# Shaping a minibinder for an HxlR-type helix-turn-helix protein

The target is an HTH hxlR-type domain-containing protein from Ktedonobacterales, possibly just one domain of it: MQEGTGKWYGYCMVTNKKIILQTDPFDNNCPSRRALDLISDKWTSLIIYLLSDGPQRYTQLKRQIGGISQKMLTQTLRKLEEEGLVTRTVYPTAPPSVEYALTPLGETLLEPLVRLLEWAQTFGLQMRSPASEAV

The starting design is a 65-residue minibinder: MPMSREARIDYLADQIMDLRLNPDLLEASIADAIGKEGAREFVRSFPDDDAEYRRIAEIVLERRQ

One side of the target site is largely polar and positively charged, with Arg57, Thr59, Lys62, Arg63, Gln70 and Lys71. The binder meets it with Asp14 and Asp18 on helix 1, Asp48 in a loop and Asp50 on helix 4. The other side offers more nonpolar surface, including the target's Tyr58, Val90, Pro96 and Tyr100, and receives the binder's Leu19, Leu21 and Leu25.

All structures and binding outcomes here are computational estimates, with nothing measured. Each step mutates the binder and compares it with the baseline, the best design so far.

## 1. What does Asp18Asn + Asp48Glu do?

The modelled interface deteriorates sharply. In the baseline, binder Asp18 forms a salt bridge with target Arg57 and hydrogen bonds to the side chain and backbone of target Thr59. Binder Asp48 bonds to the target's Gln70 and Lys71. The variant has no reliable pose. Losing the charge at 18 is a plausible cause, though the longer side chain at 48 may contribute.

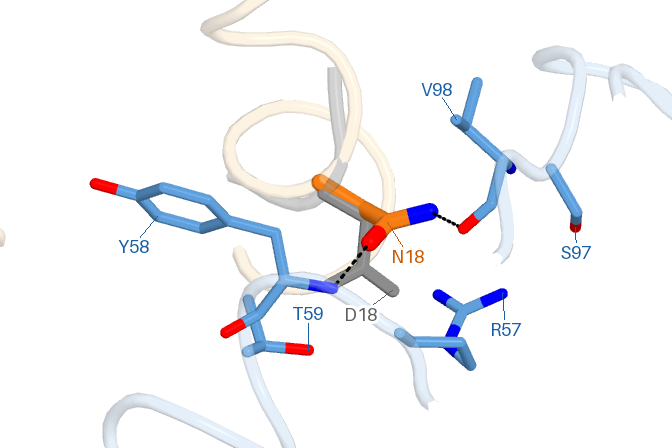
Asp18Asn, with the old side chain gray, the new one orange, and target Arg57, Tyr58 and Thr59 among the residues in blue. Here and below, any dashes link polar atoms that lie close in one sampled model; the discussion ignores those that don't recur across predictions.

## 2. How does Asn22Phe + Ser29Glu fare?

Much worse, and the binder can no longer be placed with confidence. Its loop residue Asn22 normally hydrogen bonds to target Arg88, which a phenylalanine side chain cannot do. Ser29, on binder helix 2, only grazes the target's Pro95 and Pro96, which offer glutamate no charged partner. Either mutation could be responsible.

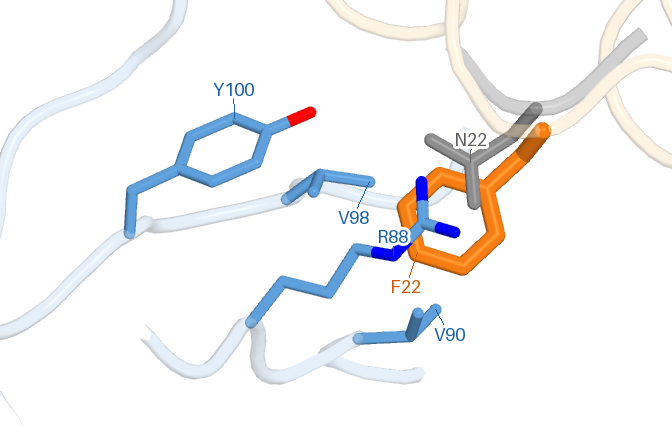
Asn22Phe beside target Arg88, Val90, Val98 and Tyr100.

## 3. What happens with Asp14Glu + Arg20Asp?

The modelled interface deteriorates. Binder Glu14 keeps the salt bridge to target Arg63 and reaches target Arg57 too. In the binder's loop, Asp20 retains contact with the target's Tyr58 and Gln70 but lacks arginine's hydrogen bond to target Thr74. Binder Asp50 also loses its links to the target's Lys62 and Gln70. These losses seem to outweigh the gains, which include new contacts from binder Pro47 and Asp48 to target Gln70.

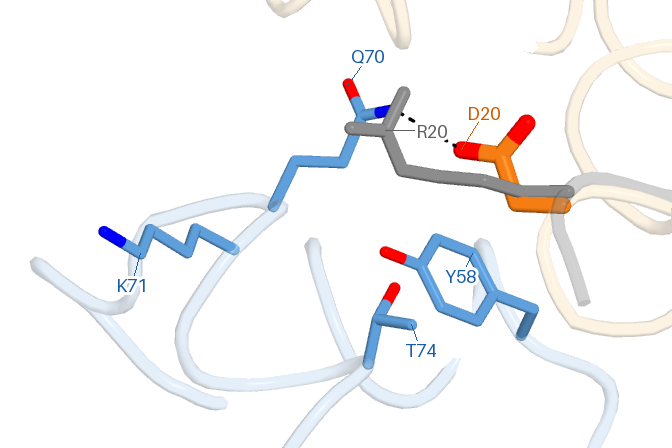
Arg20Asp among target Tyr58, Gln70, Lys71 and Thr74.

## 4. Where does Met17Leu + Asn22Tyr lead?

To a large deterioration, with no dependable pose. Met17, on binder helix 1, lies against the target's Tyr58 and Thr59, where branched leucine may fit less easily than flexible methionine. Tyrosine again puts a ring in place of the small amide that bonds to target Arg88. The two effects cannot be separated.

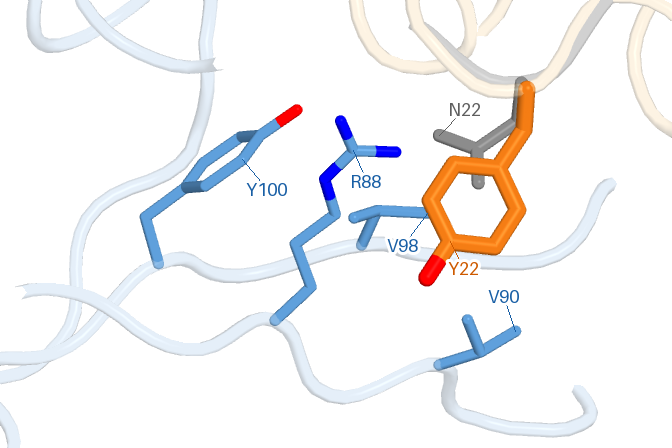
Asn22Tyr near target Arg88, Val90, Val98 and Tyr100.

## 5. What about Asp14Asn + Met17Ile?

The modelled interface deteriorates badly and its geometry becomes uncertain. A neutral asparagine at binder position 14 cannot keep the salt bridge to target Arg63. Isoleucine branches right beside the backbone and may not follow methionine's path across the target's Tyr58 and Thr59. Charge, shape or both could matter.

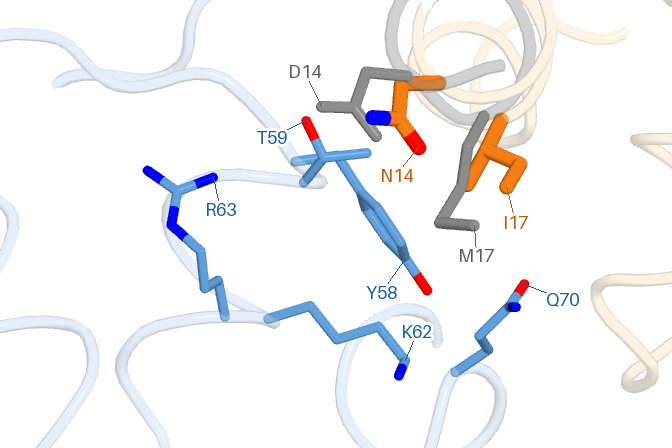
Met17Ile and Asp14Asn facing target Tyr58, Thr59, Lys62, Arg63 and Gln70.

## 6. How does Asp18Pro + Leu21Phe turn out?

Far worse, with no convincing complex. Proline removes the binder's carboxylate from the target's Arg57 and Thr59, and it tends to disrupt helices. Binder Leu21 sits in a loop, nestled among target Tyr58, Thr74, Leu77, Arg88 and Tyr100. Phenylalanine might overfill that space, although the proline alone could explain the result.

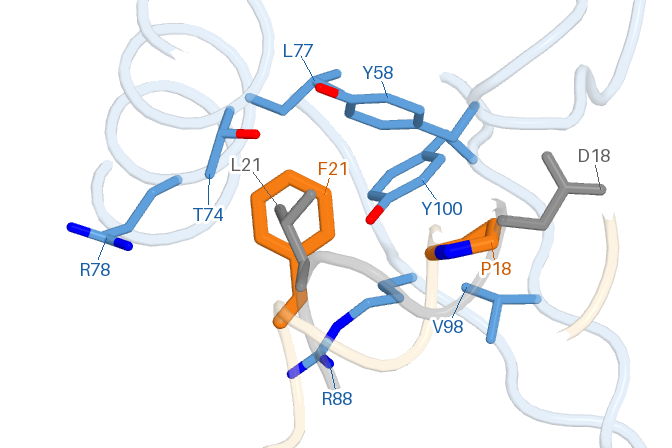
Leu21Phe and Asp18Pro, with target residues including Tyr58, Thr74, Leu77, Arg88 and Tyr100.

## 7. What comes of Phe46Gln + Arg63Ala?

The modelled interface improves, and both mutations enter the baseline. The binder's loop residue Phe46 rests on target Thr74, whereas its glutamine replacement only brushes target Arg78. The binder's own Arg63, on helix 4, has no lasting target contact, and neither does the alanine. Binder Asp48 now bonds to the backbone of target Gln70, giving up the bond from its own backbone. These contacts do not clearly explain the gain or assign it to either mutation.

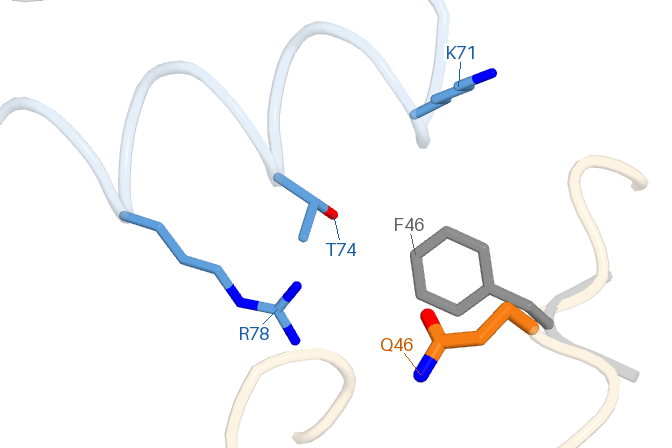
Phe46Gln beside target Lys71, Thr74 and Arg78.

## 8. What does Met17Phe do?

It makes the modelled interface deteriorate steeply, leaving no trustworthy pose. In the baseline, binder Met17 fits against the target's Tyr58, Thr59 and Gln70. This single mutation suggests that being hydrophobic is not enough here: the spot probably suits a slim, flexible chain better than a rigid ring.

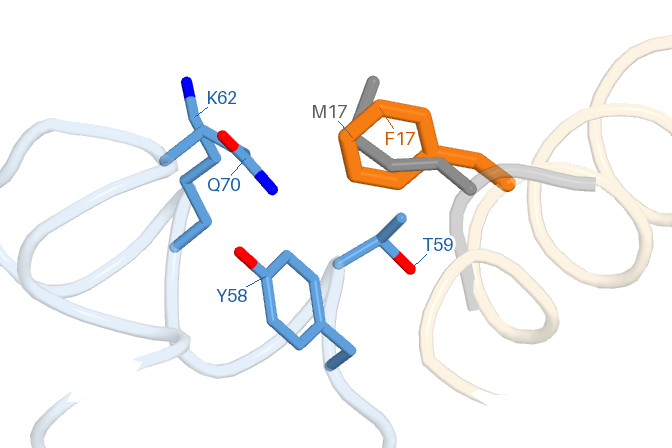
Met17Phe among target Tyr58, Thr59, Lys62 and Gln70.

## 9. How does Asp18Thr compare?

It is much worse, and the binder's placement is unresolved. Threonine can hydrogen bond, but it cannot form a salt bridge with target Arg57 and is unlikely to reproduce aspartate's hold on target Thr59. With nothing else changed, the result points to the value of this carboxylate.

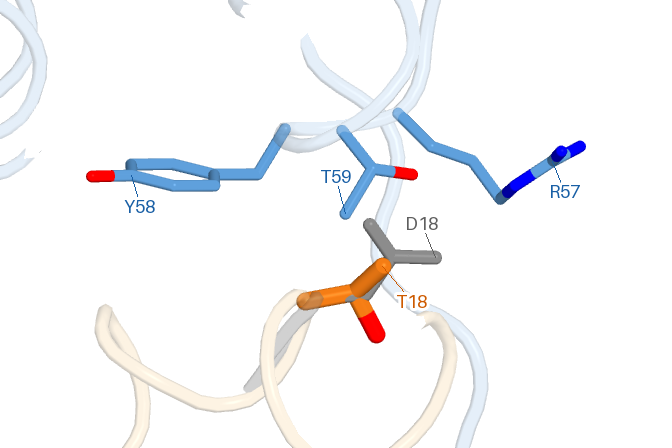
Asp18Thr laid onto the baseline's pose, with target Arg57, Tyr58 and Thr59.

## 10. What is the effect of Pro47Tyr?

The modelled interface improves, so Tyr47 is carried forward. Both residues at this binder loop position make only glancing contact with target Gln70, so no new interaction accounts for the gain. Removing proline's backbone constraint may let the loop settle more favorably.

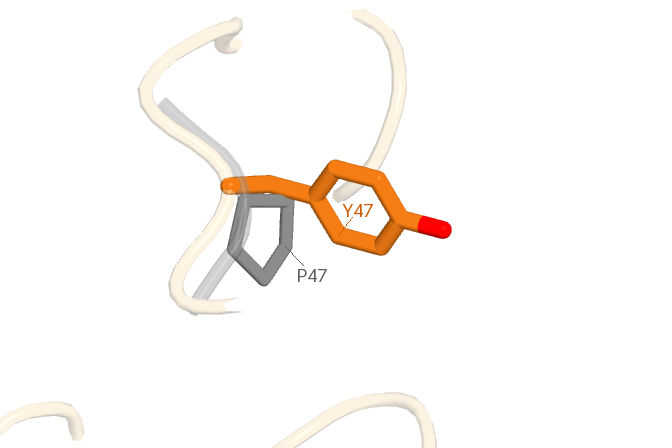
Pro47Tyr, with no target residue close enough to be drawn.

## 11. Where does Met17Glu + Asp48Asn lead?

The modelled interface deteriorates. Binder Glu17 stays against the target's Tyr58 and Thr59, adding a salt bridge to its Lys62 and a hydrogen bond to its Gln70. Binder Tyr47 also gains contact with target Lys71. However, binder Asn48 trades the bonds to the target's backbone for one from its own backbone to target Gln70, and binder Leu21 leaves target Tyr100. The new polar contacts may not repay these losses and the cost of partly burying a charge.

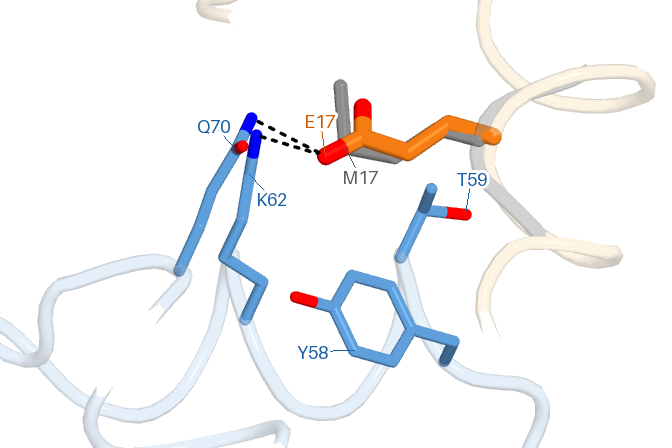
Met17Glu facing target Tyr58, Thr59, Lys62 and Gln70.

## 12. What happens with Leu25Thr + Tyr47Arg?

A large deterioration follows. Leu25, on binder helix 2, spans the target's Val90 and Pro96, while the smaller, more polar threonine reaches only the proline. Binder position 47 still just skims target Gln70, but neighboring Asp48 loses its bond to the backbone of target Lys71. Reduced hydrophobic contact and a disturbed loop could both contribute.

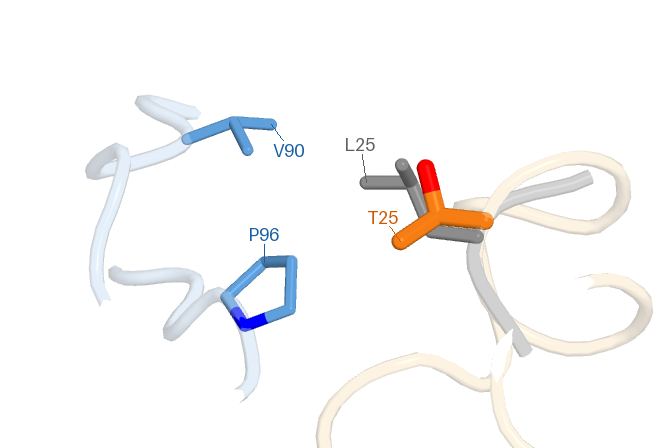
Leu25Thr beside target Val90 and Pro96.

## 13. How does Ser45Arg + Asp48Asn fare?

The modelled interface improves, and the pair joins the baseline. Binder Asn48 keeps the bonds to the backbone of target Gln70 and Lys71, and now leans on the lysine instead of the glutamine. Position 45, on binder helix 3, makes no consistent contact before or after, and binder Arg20 loses its bond to target Thr74. The contacts leave the gain unexplained. Asp48Asn also appears in step 11, with the opposite outcome, so its partner mutation matters.

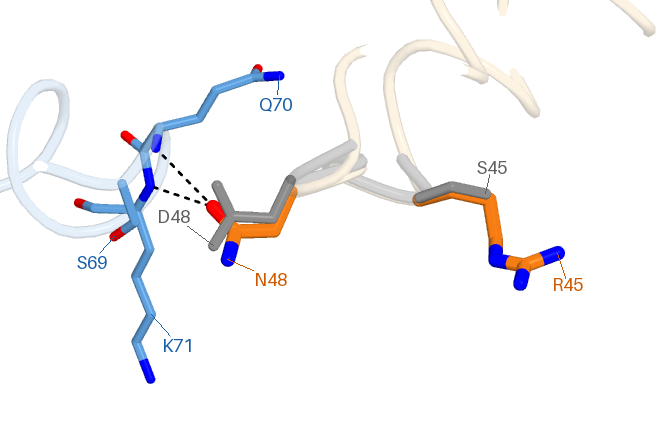
Asp48Asn and Ser45Arg, with target Ser69, Gln70 and Lys71.

## 14. What about Met17Phe + Gln46Lys?

The modelled interface deteriorates severely, and no clear pose emerges. Binder Gln46 has no stable target contact to lose, while binder Met17 touches the target's Tyr58, Thr59 and Gln70. Since Met17Phe does similar damage alone in step 8, the ring is the likelier cause.

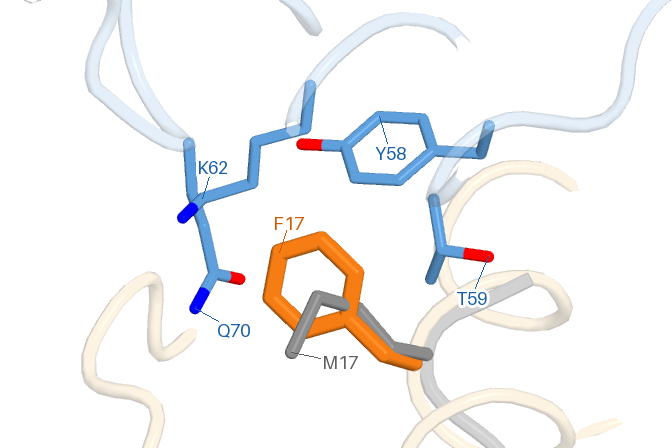
Met17Phe laid onto the baseline's pose, with target Tyr58, Thr59, Lys62 and Gln70.

## 15. What does Tyr53Ser do?

It leaves the modelled interface far worse. Tyr53, on binder helix 4, rests against target Gln70, and serine loses that contact. A regained contact between binder Leu21 and target Leu77 does not compensate. The ring may also brace the binder's own fold, which would help explain so large an effect.

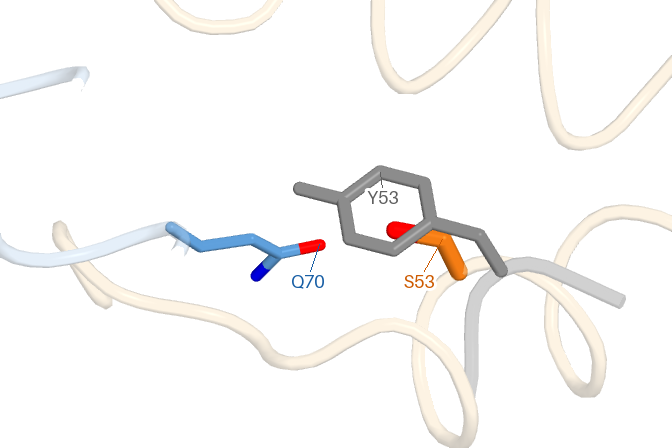
Tyr53Ser near target Gln70.

## 16. How does Asp14Asn + Tyr53Ser turn out?

The deterioration is again large, this time without a credible pose. The pair removes both the charge that meets target Arg63 and the ring that meets target Gln70. Tyr53Ser alone still yields a pose, which hints that neutralizing binder Asp14 does additional harm.

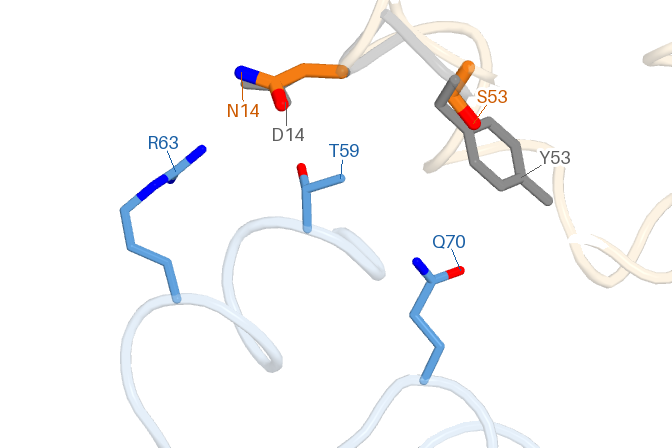
Asp14Asn and Tyr53Ser, with target Thr59, Arg63 and Gln70.

## 17. What is the effect of Leu25Ser?

The modelled interface deteriorates greatly, and the binder finds no well-defined position. Small, polar serine is a poor substitute for leucine against the target's Val90 and Pro96. This isolated mutation supports the suspicion from step 12 that binder position 25 needs hydrophobic bulk.

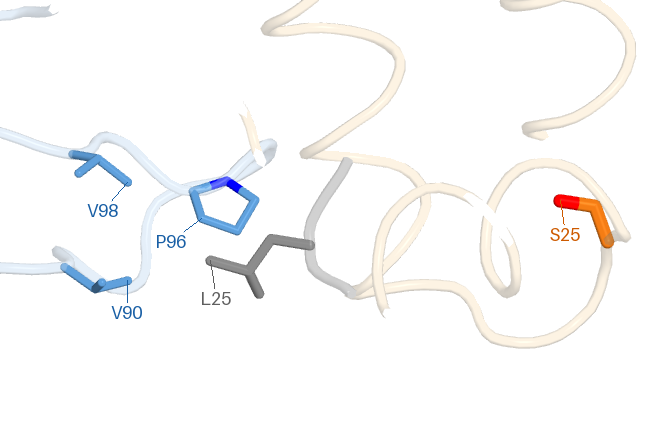
Leu25Ser laid onto the baseline's pose, with target Val90, Pro96 and Val98.

## 18. What comes of Asp18Phe + Asn48Lys?

The result is much worse, with the complex too uncertain to read. Phenylalanine cannot supply aspartate's polar bonds to the target's Arg57 and Thr59. Lysine replaces a short amide that bonds to the target's backbone, and it would bring positive charge near target Lys71. Either could be costly.

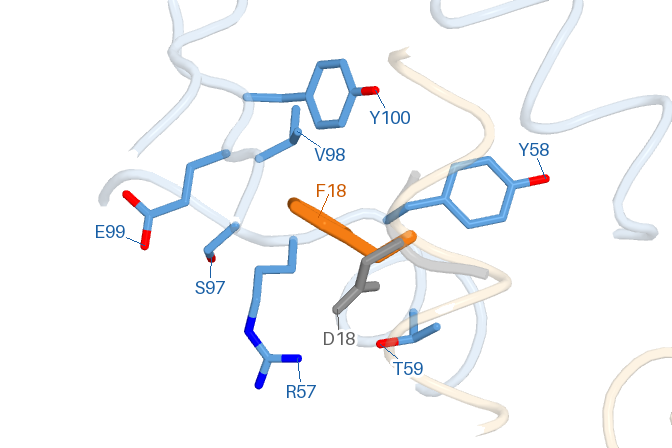
Asp18Phe laid onto the baseline's pose, with target residues including Arg57, Tyr58, Thr59 and Tyr100.

## 19. How does Tyr47Thr + Asp50Ser compare?

The modelled interface deteriorates sharply. Binder Asp50 forms a salt bridge with target Lys62 and a hydrogen bond with target Gln70, and serine keeps neither. Binder position 47 remains at the fringe. Binder Arg20 regains its bond to target Thr74 and binder Asn48 adds contacts with target Gln70, without rescuing the design. The lost carboxylate is the likelier cause, though it is not tested alone.

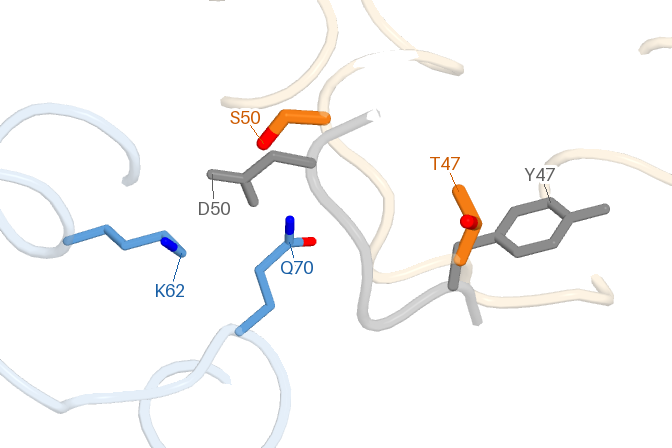
Asp50Ser and Tyr47Thr near target Lys62 and Gln70.

## The resulting design

The best design is the baseline from step 13, carrying Ser45Arg + Phe46Gln + Pro47Tyr + Asp48Asn + Arg63Ala. Its modelled interface is confidently predicted and far better than that of the starting design.

Its sequence is: MPMSREARIDYLADQIMDLRLNPDLLEASIADAIGKEGAREFVRRQYNDDAEYRRIAEIVLEARQ

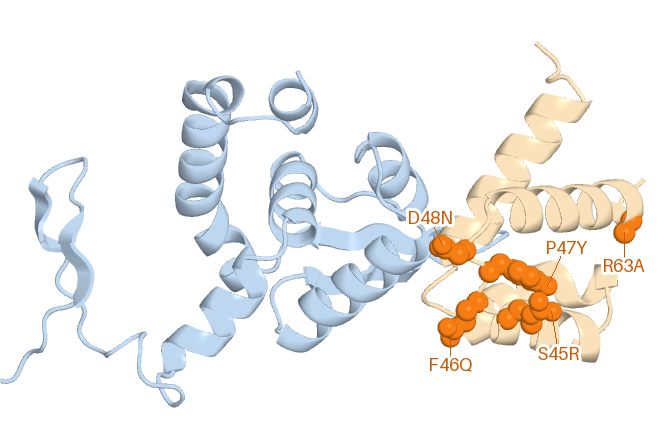
The whole final complex, with the target pale blue, the binder pale orange and the side chains that differ from the start as orange spheres.

## What this target wants from a binder

The predictions favor acidic side chains opposite the target's basic patch: binder Asp14 with target Arg63, binder Asp18 with target Arg57 and Thr59, and binder Asp50 with target Lys62. The evidence is most direct for Asp18, the only one mutated alone.

They also favor well-fitted packing, with a flexible methionine at binder position 17, a leucine at 25 over the target's Val90 and Pro96, and a tyrosine at 53 against target Gln70. Binder Leu21 sits by the target's Tyr58 and Tyr100, flanked by binder Arg20 and Asn22, which hydrogen bond to target Gln70 and Arg88 respectively. These three are mutated only alongside other positions, so their individual importance is less certain.

Every predicted gain involves binder positions 45 to 48, where the favored sequence touches the target mainly through a short polar residue, Asn48, bonded to the target's backbone. The models favor tuning this stretch and preserving the rest of the interface. They argue against neutralizing the acids at binder positions 14, 18 and 50, putting a ring at 17 or possibly at 21 and 22, and using small polar residues at 25 or 53.